Client: The target is the bacterial nitrite reductase (NAD(P)H) small subunit.

Target sequence: MSWTPVCAYAAIPPERGVCALVGDRQVALFRTYEGHVHALDNLDPFSGAYVLSRGIVGTRKGEPTVASPLHKQVFSLVSGTCLDEEAVQVPVYAVRVAGGRVEVSV

Starting antibody Fv: VH: QVQLQQSGPRLVRPSQTLSLTCAISGDSSETSVRVWSWIRQSPSRGLEWLGRTFPQDPGINYYAVSVKSRITVNPDTSRNQFTLQLNSVTPEDTALYYCARTEIILDSFIGFQYWGQGTLVTVSS VL: QSALTQPASVSGSPGQSITISCTGTSSDIGRYNDVSWYQQHPDKAPKVLLYDISKRASGVSSRFSGSKSGNTASLTISGLQAEDQADYHCSSHSSDRSVVFGGGTKLTVL

Here is the predicted structure of the unmutated complex.
């Protein structure tokens, strides 16, 4: 519902992720080379570890993705769906850039 | 209304540096990622994207492979403008040069929505 | 030579529909869903018509529609009108982090 400022836009390196605490949620934030920012829950559902922000950003079938650093499963940054196992999904959070700062709604 | 106004010389000698400036006014988009680009157009190559910068992160630039060794795009966020510098020009660089501005709103790349008026640059001795 | 191939020209009569294709390699167009289309009248800067393959820019008529299948994007103009006579350009992000354009298509309305 409400927007929480979490970091400067420039604090997220292109094609990389960072983690932010928004309320009681760990949010993984990713920036693509096109300039988009995406927000997923940081929990890797396969490992149970909060590591998705350390994953490798890529592209698959026209969608931006992140691959988990531990188990290599690939998740859509748009839908949160695991592209290797479509029954598995990571929560996606709304994100915007306002005044040069990244804001998340959880 | 977002408006882009270009300035710079229209005649440049071979081996010199082409320099153009694009000033942006009327911008009220506070909830978007802004992308500032240079694009040129010639009869032989059509539209050709040259490079982009992000005013929210001025240290990040991307350039077309064809000009990567010769191009610099410099944002000046305090003046809401950006420049193109293209070094070592040849007659092949003769073209109509445009600056353009794009927005990313949420998950949508809106395309090159705003364009400057164009500057015809001739490279000739 | 352009990274994206468009027909050099197309023509149609008022009221007809026409389609302009835009084809490239998988690295230049097949991996991304951010194809844009631009209309350009003589002596004017291009104007965005469509983005994200099929989404219309603000103020663009519903007569303009877009699609993509594999490495080919298409712009369709239905109910062709005299003012549609212009050059049309496609663009996409490429896997090398650049933006690529098609060679352009001159549309003549007969």
């Amino acid at each position: 519902m409400s927007w929480t400022p979490v970091c400067a836009y420039a604090a997220i390196p292109p094609e990389r992720g960072v983690c932010a605490l928004v309320g009681d949620r760990q949010v993984a934030l990713f920036r693509t080379y096109e300039g988009h920012v995406h927000a997923l829950d940081n929990l890797d559902p396969f490992s149970g570890a909060y590591v998705l922000s350390r994953g490798i950003v890529g592209t698959r079938k026209g969608e931006p993705t992140v691959a988990s650093p531990l188990h290599k499963q690939v998740f859509s940054l748009v839908s949160g769906t695991c592209l290797d196992e479509e029954a598995v999904q990571v929560p996606v959070y709304a994100v915007r850039v306002a005044g040069g700062r990244v804001e998340v709604s959880v | 209304q977002v408006q882009l106004q270009q300035s710079g010389p229209r005649l440049v000698r071979p081996s010199q540096t082409l320099s153009l400036t694009c000033a942006i006014s009327g911008d009220s988009s506070e909830t978007s990622v802004r992308v500032w680009s240079w694009i040129r157009q010639s009869p032989s190559r059509g539209l050709e994207w040259l490079g982009r910068t992000f005013p929210q992160d001025p240290g990040i630039n991307y350039y077309a492979v064809s000009v990567k060794s010769r191009i610099t795009v410099n944002p000046d966020t305090s003046r809401n403008q950006f420049t193109l510098q293209l070094n070592s020009v040849t007659p092949e660089d003769t073209a109509l040069y445009y600056c353009a501005r794009t927005e990313i709103i949420l998950d949508s790349f809106i395309g090159f929505q705003y364009w400057g008026q164009g500057t015809l640059v001739t490279v000739s001795s | 030579q352009s990274a994206l191939t468009q027909p050099a020209s197309v023509s149609g009569s008022p009221g007809q529909s026409i389609t302009i294709s835009c084809t490239g390699t998988s690295s230049d167009i097949g991996r991304y869903n951010d194809v844009s289309w631009y209309q350009q009248h003589p002596d004017k800067a291009p104007k965005v018509l469509l983005y994200d393959i099929s989404k219309r820019a603000s103020g663009v008529s519903s007569r303009f529609s877009g699609s993509k299948s594999g490495n080919t994007a298409s712009l369709t103009i239905s109910g062709l009108q005299a003012e549609d006579q212009a050059d049309y350009h496609c663009s996409s992000h490429s896997s090398d982090r650049s933006v690529v354009f098609g060679g352009g298509t001159k549309l003549t309305v007969l």

Consultant: All structures and effects on binding here are computed estimates, untested by experiment.

Client: Numbering each chain sequentially, which way does binding move with heavy-chain R52->G plus light-chain R97->Y?

Consultant: Predicted binding deteriorates sharply. Heavy-chain R52 hydrogen-bonds to the backbone of target Y33, while light-chain R97 lies against that tyrosine and forms a salt bridge with target E15. The variant has no reliable pose, plausibly because both polar links go. The starting sequence remains the working design.

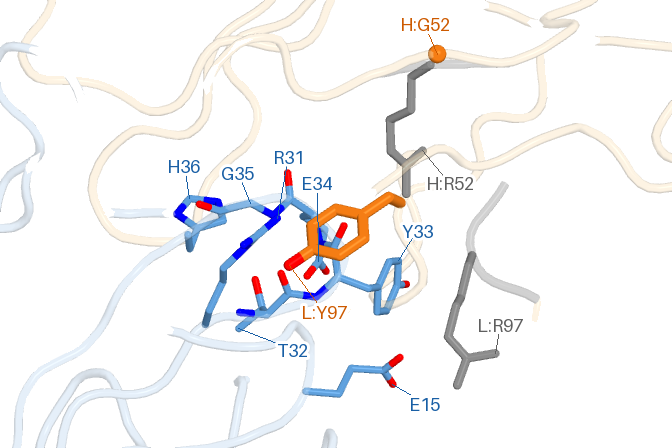
Heavy-chain R52->G and light-chain R97->Y are overlaid on the earlier pose near target E15 and Y33, with old side chains gray, new ones orange and target residues blue. These views use one predicted model apiece and draw its polar contacts as dashes; only those that persist from model to model count as bonds in the text.

Client: Does heavy-chain I60->Y with light-chain H93->Y leave binding intact?

Consultant: No, it is predicted to impair binding severely. I60 rests on target P14, and H93 on target E34. Larger rings may crowd these spots, but the variant cannot be placed with confidence.

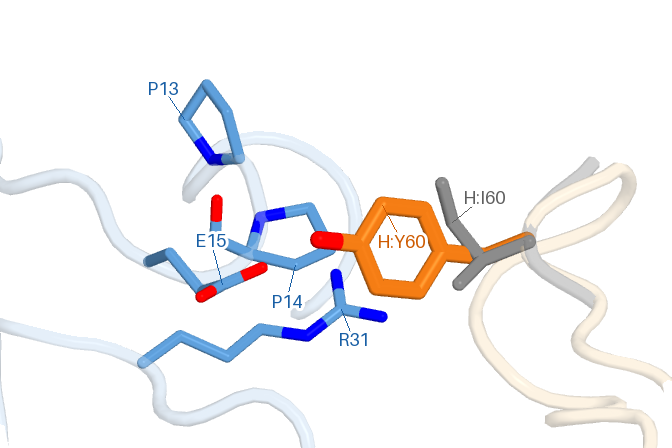
Heavy-chain I60->Y is overlaid on the earlier pose near target P14 and E15.

Client: Can I order heavy-chain F54->Y with F109->M without worrying about losing binding?

Consultant: No, expect a large drop. F54 covers target E34 and G35, whereas F109 only grazes target H36. An added hydroxyl may not fit at 54, though the new pose is uncertain and either substitution could be responsible.

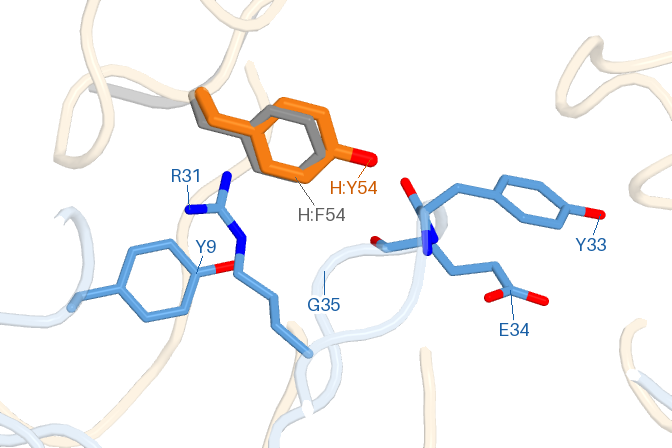
Heavy-chain F54->Y is overlaid on the earlier pose near target E34 and G35.

Client: For heavy-chain F54->T with D57->Y, what is the direction of any change?

Consultant: Steeply downward, by prediction. D57 in CDR-H2 sits against target Y9, A10 and R31, pairing its charge with the arginine. Tyrosine cannot make that salt bridge, and threonine at 54 offers less surface than phenylalanine, which may explain why no dependable pose emerges.

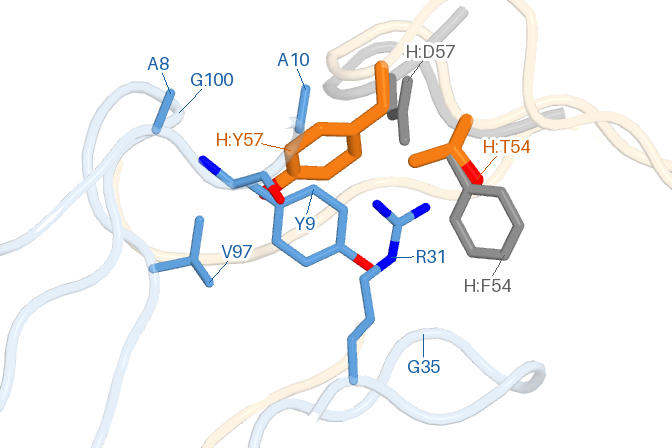
Heavy-chain F54->T and D57->Y are overlaid on the earlier pose near target Y9, R31 and G35.

Client: Does light-chain R97->Y alone preserve binding?

Consultant: No, modelled binding is far worse, with no convincing pose. This step isolates the CDR-L3 arginine. Tyrosine could in principle still lean on target Y33, but it has no positive charge for target E15, so the salt bridge probably matters.

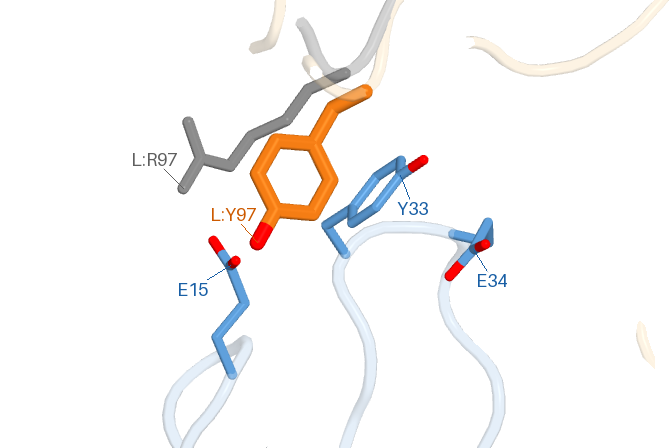
Light-chain R97->Y is overlaid on the earlier pose near target E15 and Y33.

Client: Is heavy-chain V35->L with D107->P safe to order?

Consultant: No, binding is expected to fall heavily. V35 only brushes target E34, and D107 skims target H36, V37 and H38. Such faint contacts do not explain the loss. Proline might distort CDR-H3, but the new arrangement is unresolved.

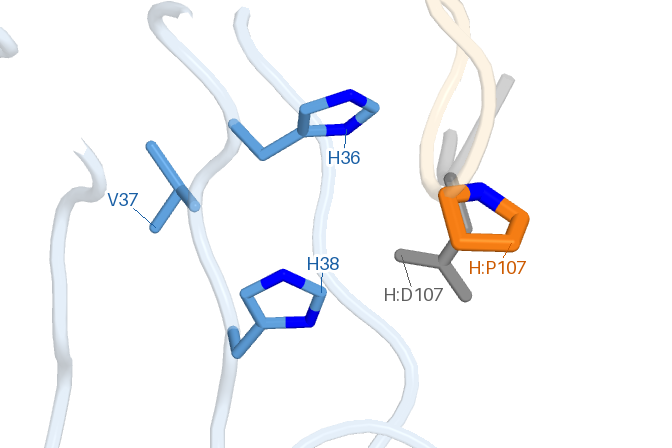
Heavy-chain D107->P is overlaid on the earlier pose near target H36, V37 and H38.

Client: Which way does heavy-chain F54->R with L106->I take binding?

Consultant: Predicted binding deteriorates greatly, leaving no trustworthy pose. L106 hardly reaches target H36, V95 and R96, so suspicion falls on F54. Despite the acidic target E34 nearby, arginine may be a poor replacement for a flat ring over target G35.

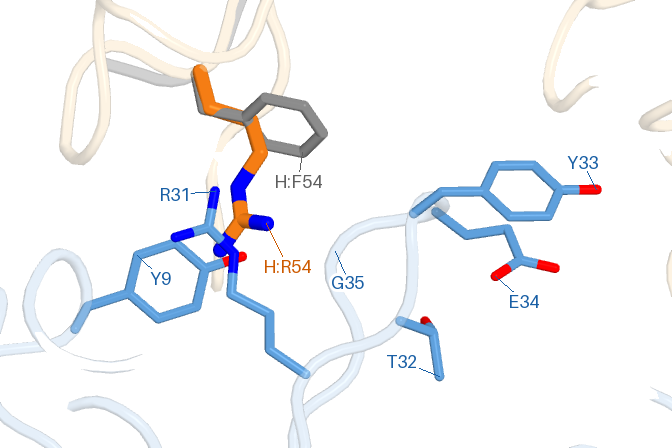
Heavy-chain F54->R is overlaid on the earlier pose near target E34 and G35.

Client: Does binding survive heavy-chain R52->Y with F54->L?

Consultant: No, it is predicted to suffer badly. The pair alters both the hydrogen-bond donor to target Y33 and the ring over target E34 and G35. The new contacts are uncertain, but keeping 54 hydrophobic is not enough in this combination.

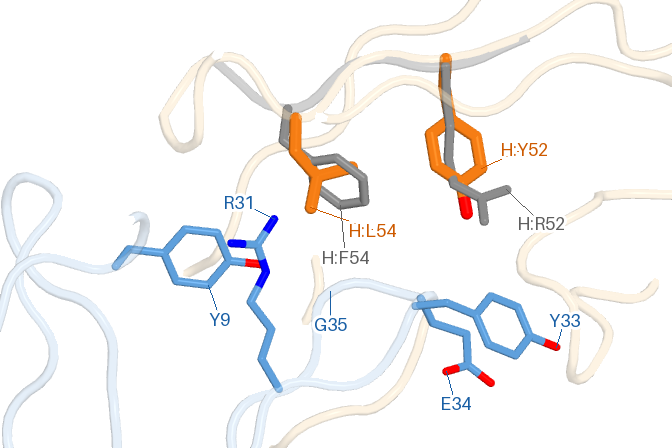
Heavy-chain R52->Y and F54->L are overlaid on the earlier pose near target Y33, E34 and G35.

Client: Can I order light-chain Y32->F with R97->M and keep binding?

Consultant: No, expect a steep loss, with no settled pose. Y32 has only glancing contact with target E34 and G62. Methionine keeps much of the arginine's length without its charge, again suggesting that target E15 needs a positive partner.

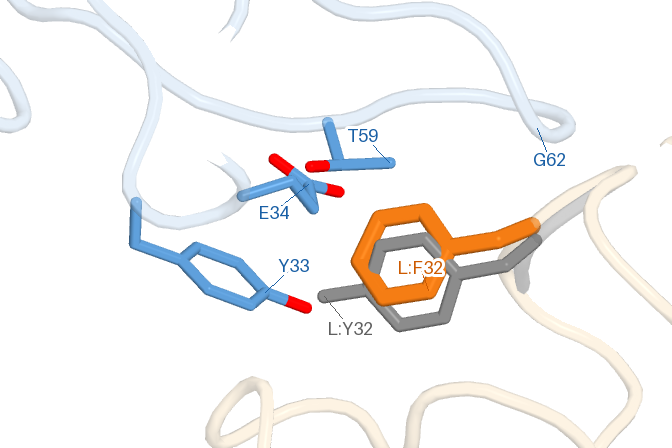
Light-chain Y32->F is overlaid on the earlier pose near target E34 and G62.

Client: How does binding shift with heavy-chain Q56->D plus light-chain S94->E?

Consultant: It falls sharply in the prediction. Q56 lies against target Y9, and the backbone of S94 hydrogen-bonds to target Y33. Two added acids may be unwelcome on a surface bearing target E15 and E34, though there is no firm pose to confirm it.

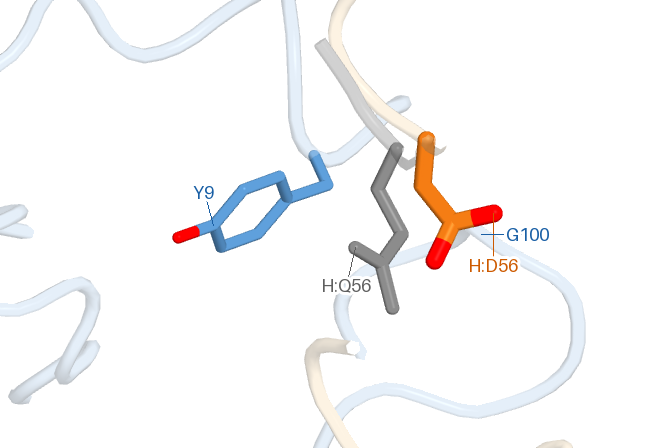
Heavy-chain Q56->D is overlaid on the earlier pose near target Y9 and G100.

Client: Does light-chain R97->N leave binding intact?

Consultant: No, computed binding is much poorer and the placement unreliable. Asparagine is polar but short and neutral. Together with the tyrosine result, this suggests that the position needs reach and positive charge to engage target E15 while lying along target Y33.

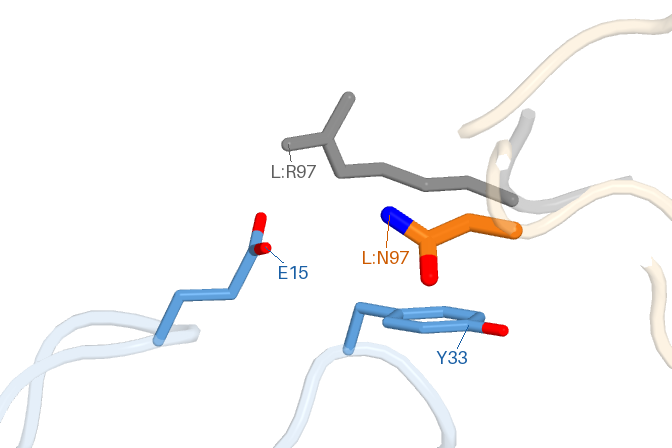
Light-chain R97->N is overlaid on the earlier pose near target E15 and Y33.

Client: Can I safely order heavy-chain T31->F with S108->R?

Consultant: No, a major drop is predicted. T31 just reaches target R96, V97 and A98, and S108 grazes target H36. Both replacements are much bulkier and may not fit, but without a credible pose the cause stays open.

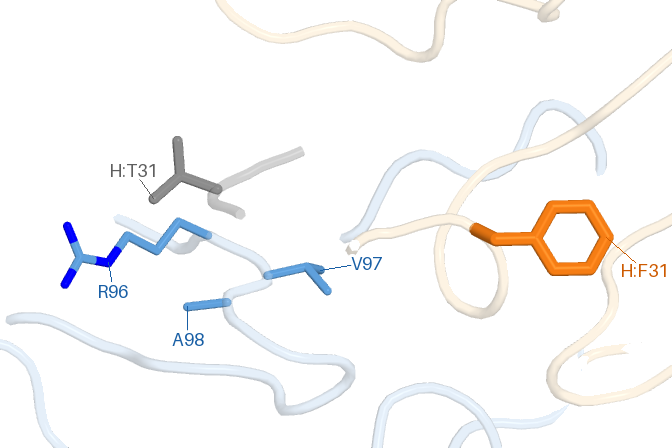
Heavy-chain T31->F is overlaid on the earlier pose near target R96, V97 and A98.

Client: For heavy-chain I104->D with light-chain S94->R, which direction does binding take?

Consultant: Modelled binding deteriorates severely, and the pose becomes doubtful. I104 in CDR-H3 covers target G35 and H36, where burying a charge would probably be costly. Arginine at 94 could also disturb that residue's backbone bond to target Y33.

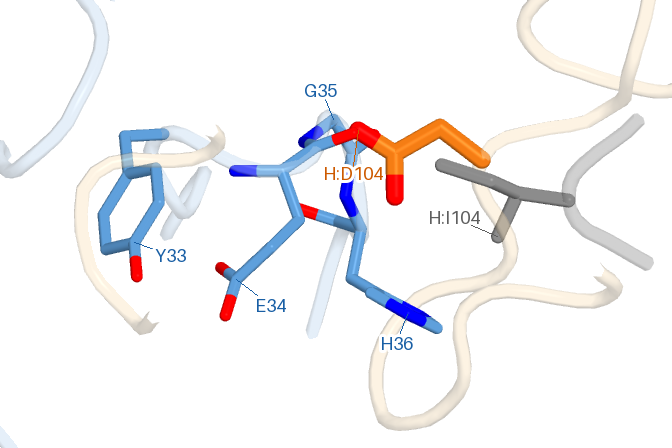
Heavy-chain I104->D is overlaid on the earlier pose near target G35 and H36.

Client: Does heavy-chain I60->T with I110->N preserve binding?

Consultant: Yes, and it is predicted to improve it. Threonine keeps the contact with target P14, while position 110 has no consistent target contact before or after. The gains appear elsewhere: light-chain R31 hydrogen-bonds to the backbone of target T59, and light-chain N33 meets target G62 and bonds to its backbone. The effect seems indirect, and neither substitution can be credited alone. Both enter the working design.

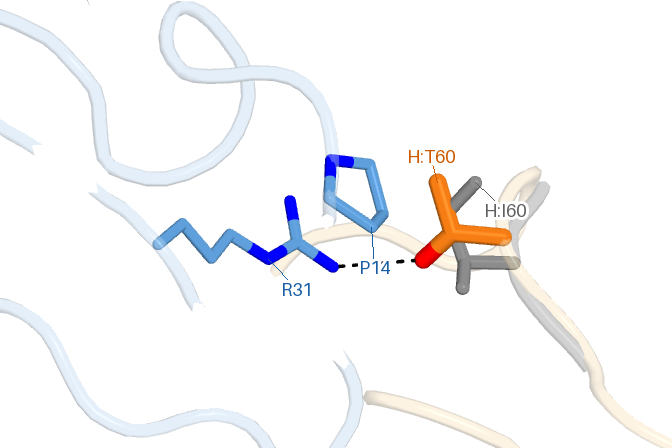
Heavy-chain I60->T is shown beside target P14 and R31.

Client: Can I add heavy-chain I104->H and light-chain Y32->M without losing binding?

Consultant: No, expect a large drop. In the working design, Y32 now rests on target T59, and I104 still covers target G35 and H36. A polar ring at 104 or the missing ring at 32 could spoil that packing, but the variant has no reliable pose. Neither is kept.

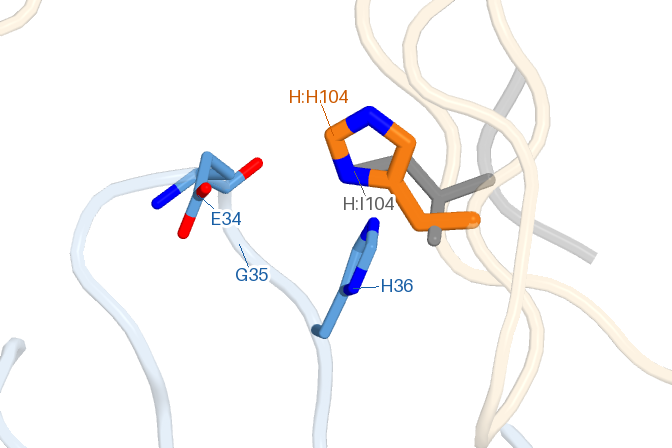
Heavy-chain I104->H is shown beside target E34, G35 and H36.

Client: Which way does binding go with heavy-chain L106->N plus light-chain D34->Y?

Consultant: Predicted binding improves greatly. Light-chain D34 in CDR-L1 holds a negative charge close to target E34, whereas tyrosine packs against that glutamate and hydrogen-bonds to it. N106 merely brushes target H36, dropping leucine's faint contacts with target V95 and R96.

Elsewhere, heavy-chain D107 gains contact with target V78, and light-chain H93 gains a hydrogen bond to target Y33. The bonds from light-chain N33 to target G62 and light-chain S94 to target Y33 are lost. Turning repulsion into attraction is the likeliest explanation, although this step does not isolate it. Both substitutions join the working design.

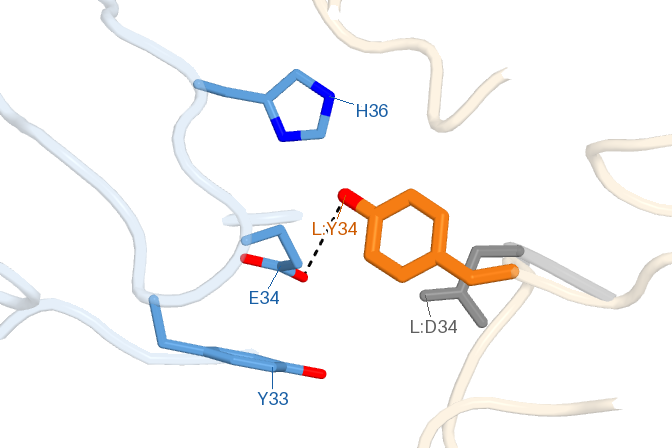
Light-chain D34->Y is shown beside target Y33, E34 and H36.

Client: Does heavy-chain I104->L leave binding intact?

Consultant: Yes, and modelled binding improves. Leucine covers target G35 and H36 as isoleucine does, and heavy-chain T31 now settles against target R96. Unlike aspartate or histidine, leucine keeps the position nonpolar, and its different branching may seat the antibody better. It is carried forward.

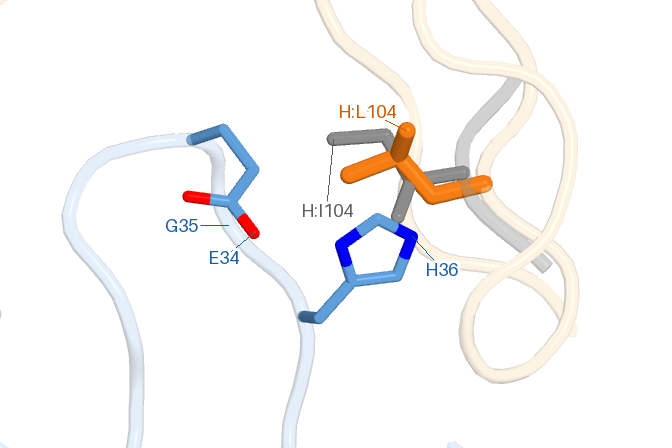
Heavy-chain I104->L is shown beside target E34, G35 and H36.

Client: Which design ranks best overall?

Consultant: The one with heavy-chain I60->T, I104->L, L106->N and I110->N plus light-chain D34->Y. Its predicted binding is far better than that of the start, and its interface is modelled with confidence.

Final sequence: VH: QVQLQQSGPRLVRPSQTLSLTCAISGDSSETSVRVWSWIRQSPSRGLEWLGRTFPQDPGTNYYAVSVKSRITVNPDTSRNQFTLQLNSVTPEDTALYYCARTELINDSFNGFQYWGQGTLVTVSS VL: QSALTQPASVSGSPGQSITISCTGTSSDIGRYNYVSWYQQHPDKAPKVLLYDISKRASGVSSRFSGSKSGNTASLTISGLQAEDQADYHCSSHSSDRSVVFGGGTKLTVL

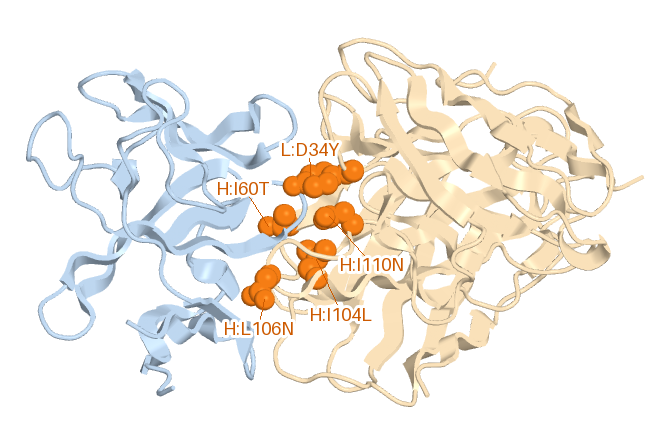
The whole final complex is shown with the target pale blue, the binder pale orange and side chains that differ from the start as orange spheres.

Client: What does this target want from a binder?

Consultant: The predictions favor close packing around the target stretch from Y33 to H36, with complementary charges nearby. Heavy-chain F54 and L104 supply an aromatic ring and an aliphatic side chain over target G35 and its neighbors. Light-chain Y34 gives target E34 a neutral hydrogen-bond donor, while heavy-chain Y62 and light-chain Y32, H93 and R97 surround target Y33.

For the charges, they favor arginine at light-chain 97 opposite target E15 and, less directly tested, aspartate at heavy-chain 57 opposite target R31. Small residues at heavy-chain 31 to 33 fit along target R96 and V97.

They argue against a neutral residue at light-chain 97. From paired substitutions, and so with less certainty, they also argue against an acid facing target E34, a polar or charged residue at heavy-chain 104, replacing heavy-chain F54, and adding much bulk where small side chains only skim the target.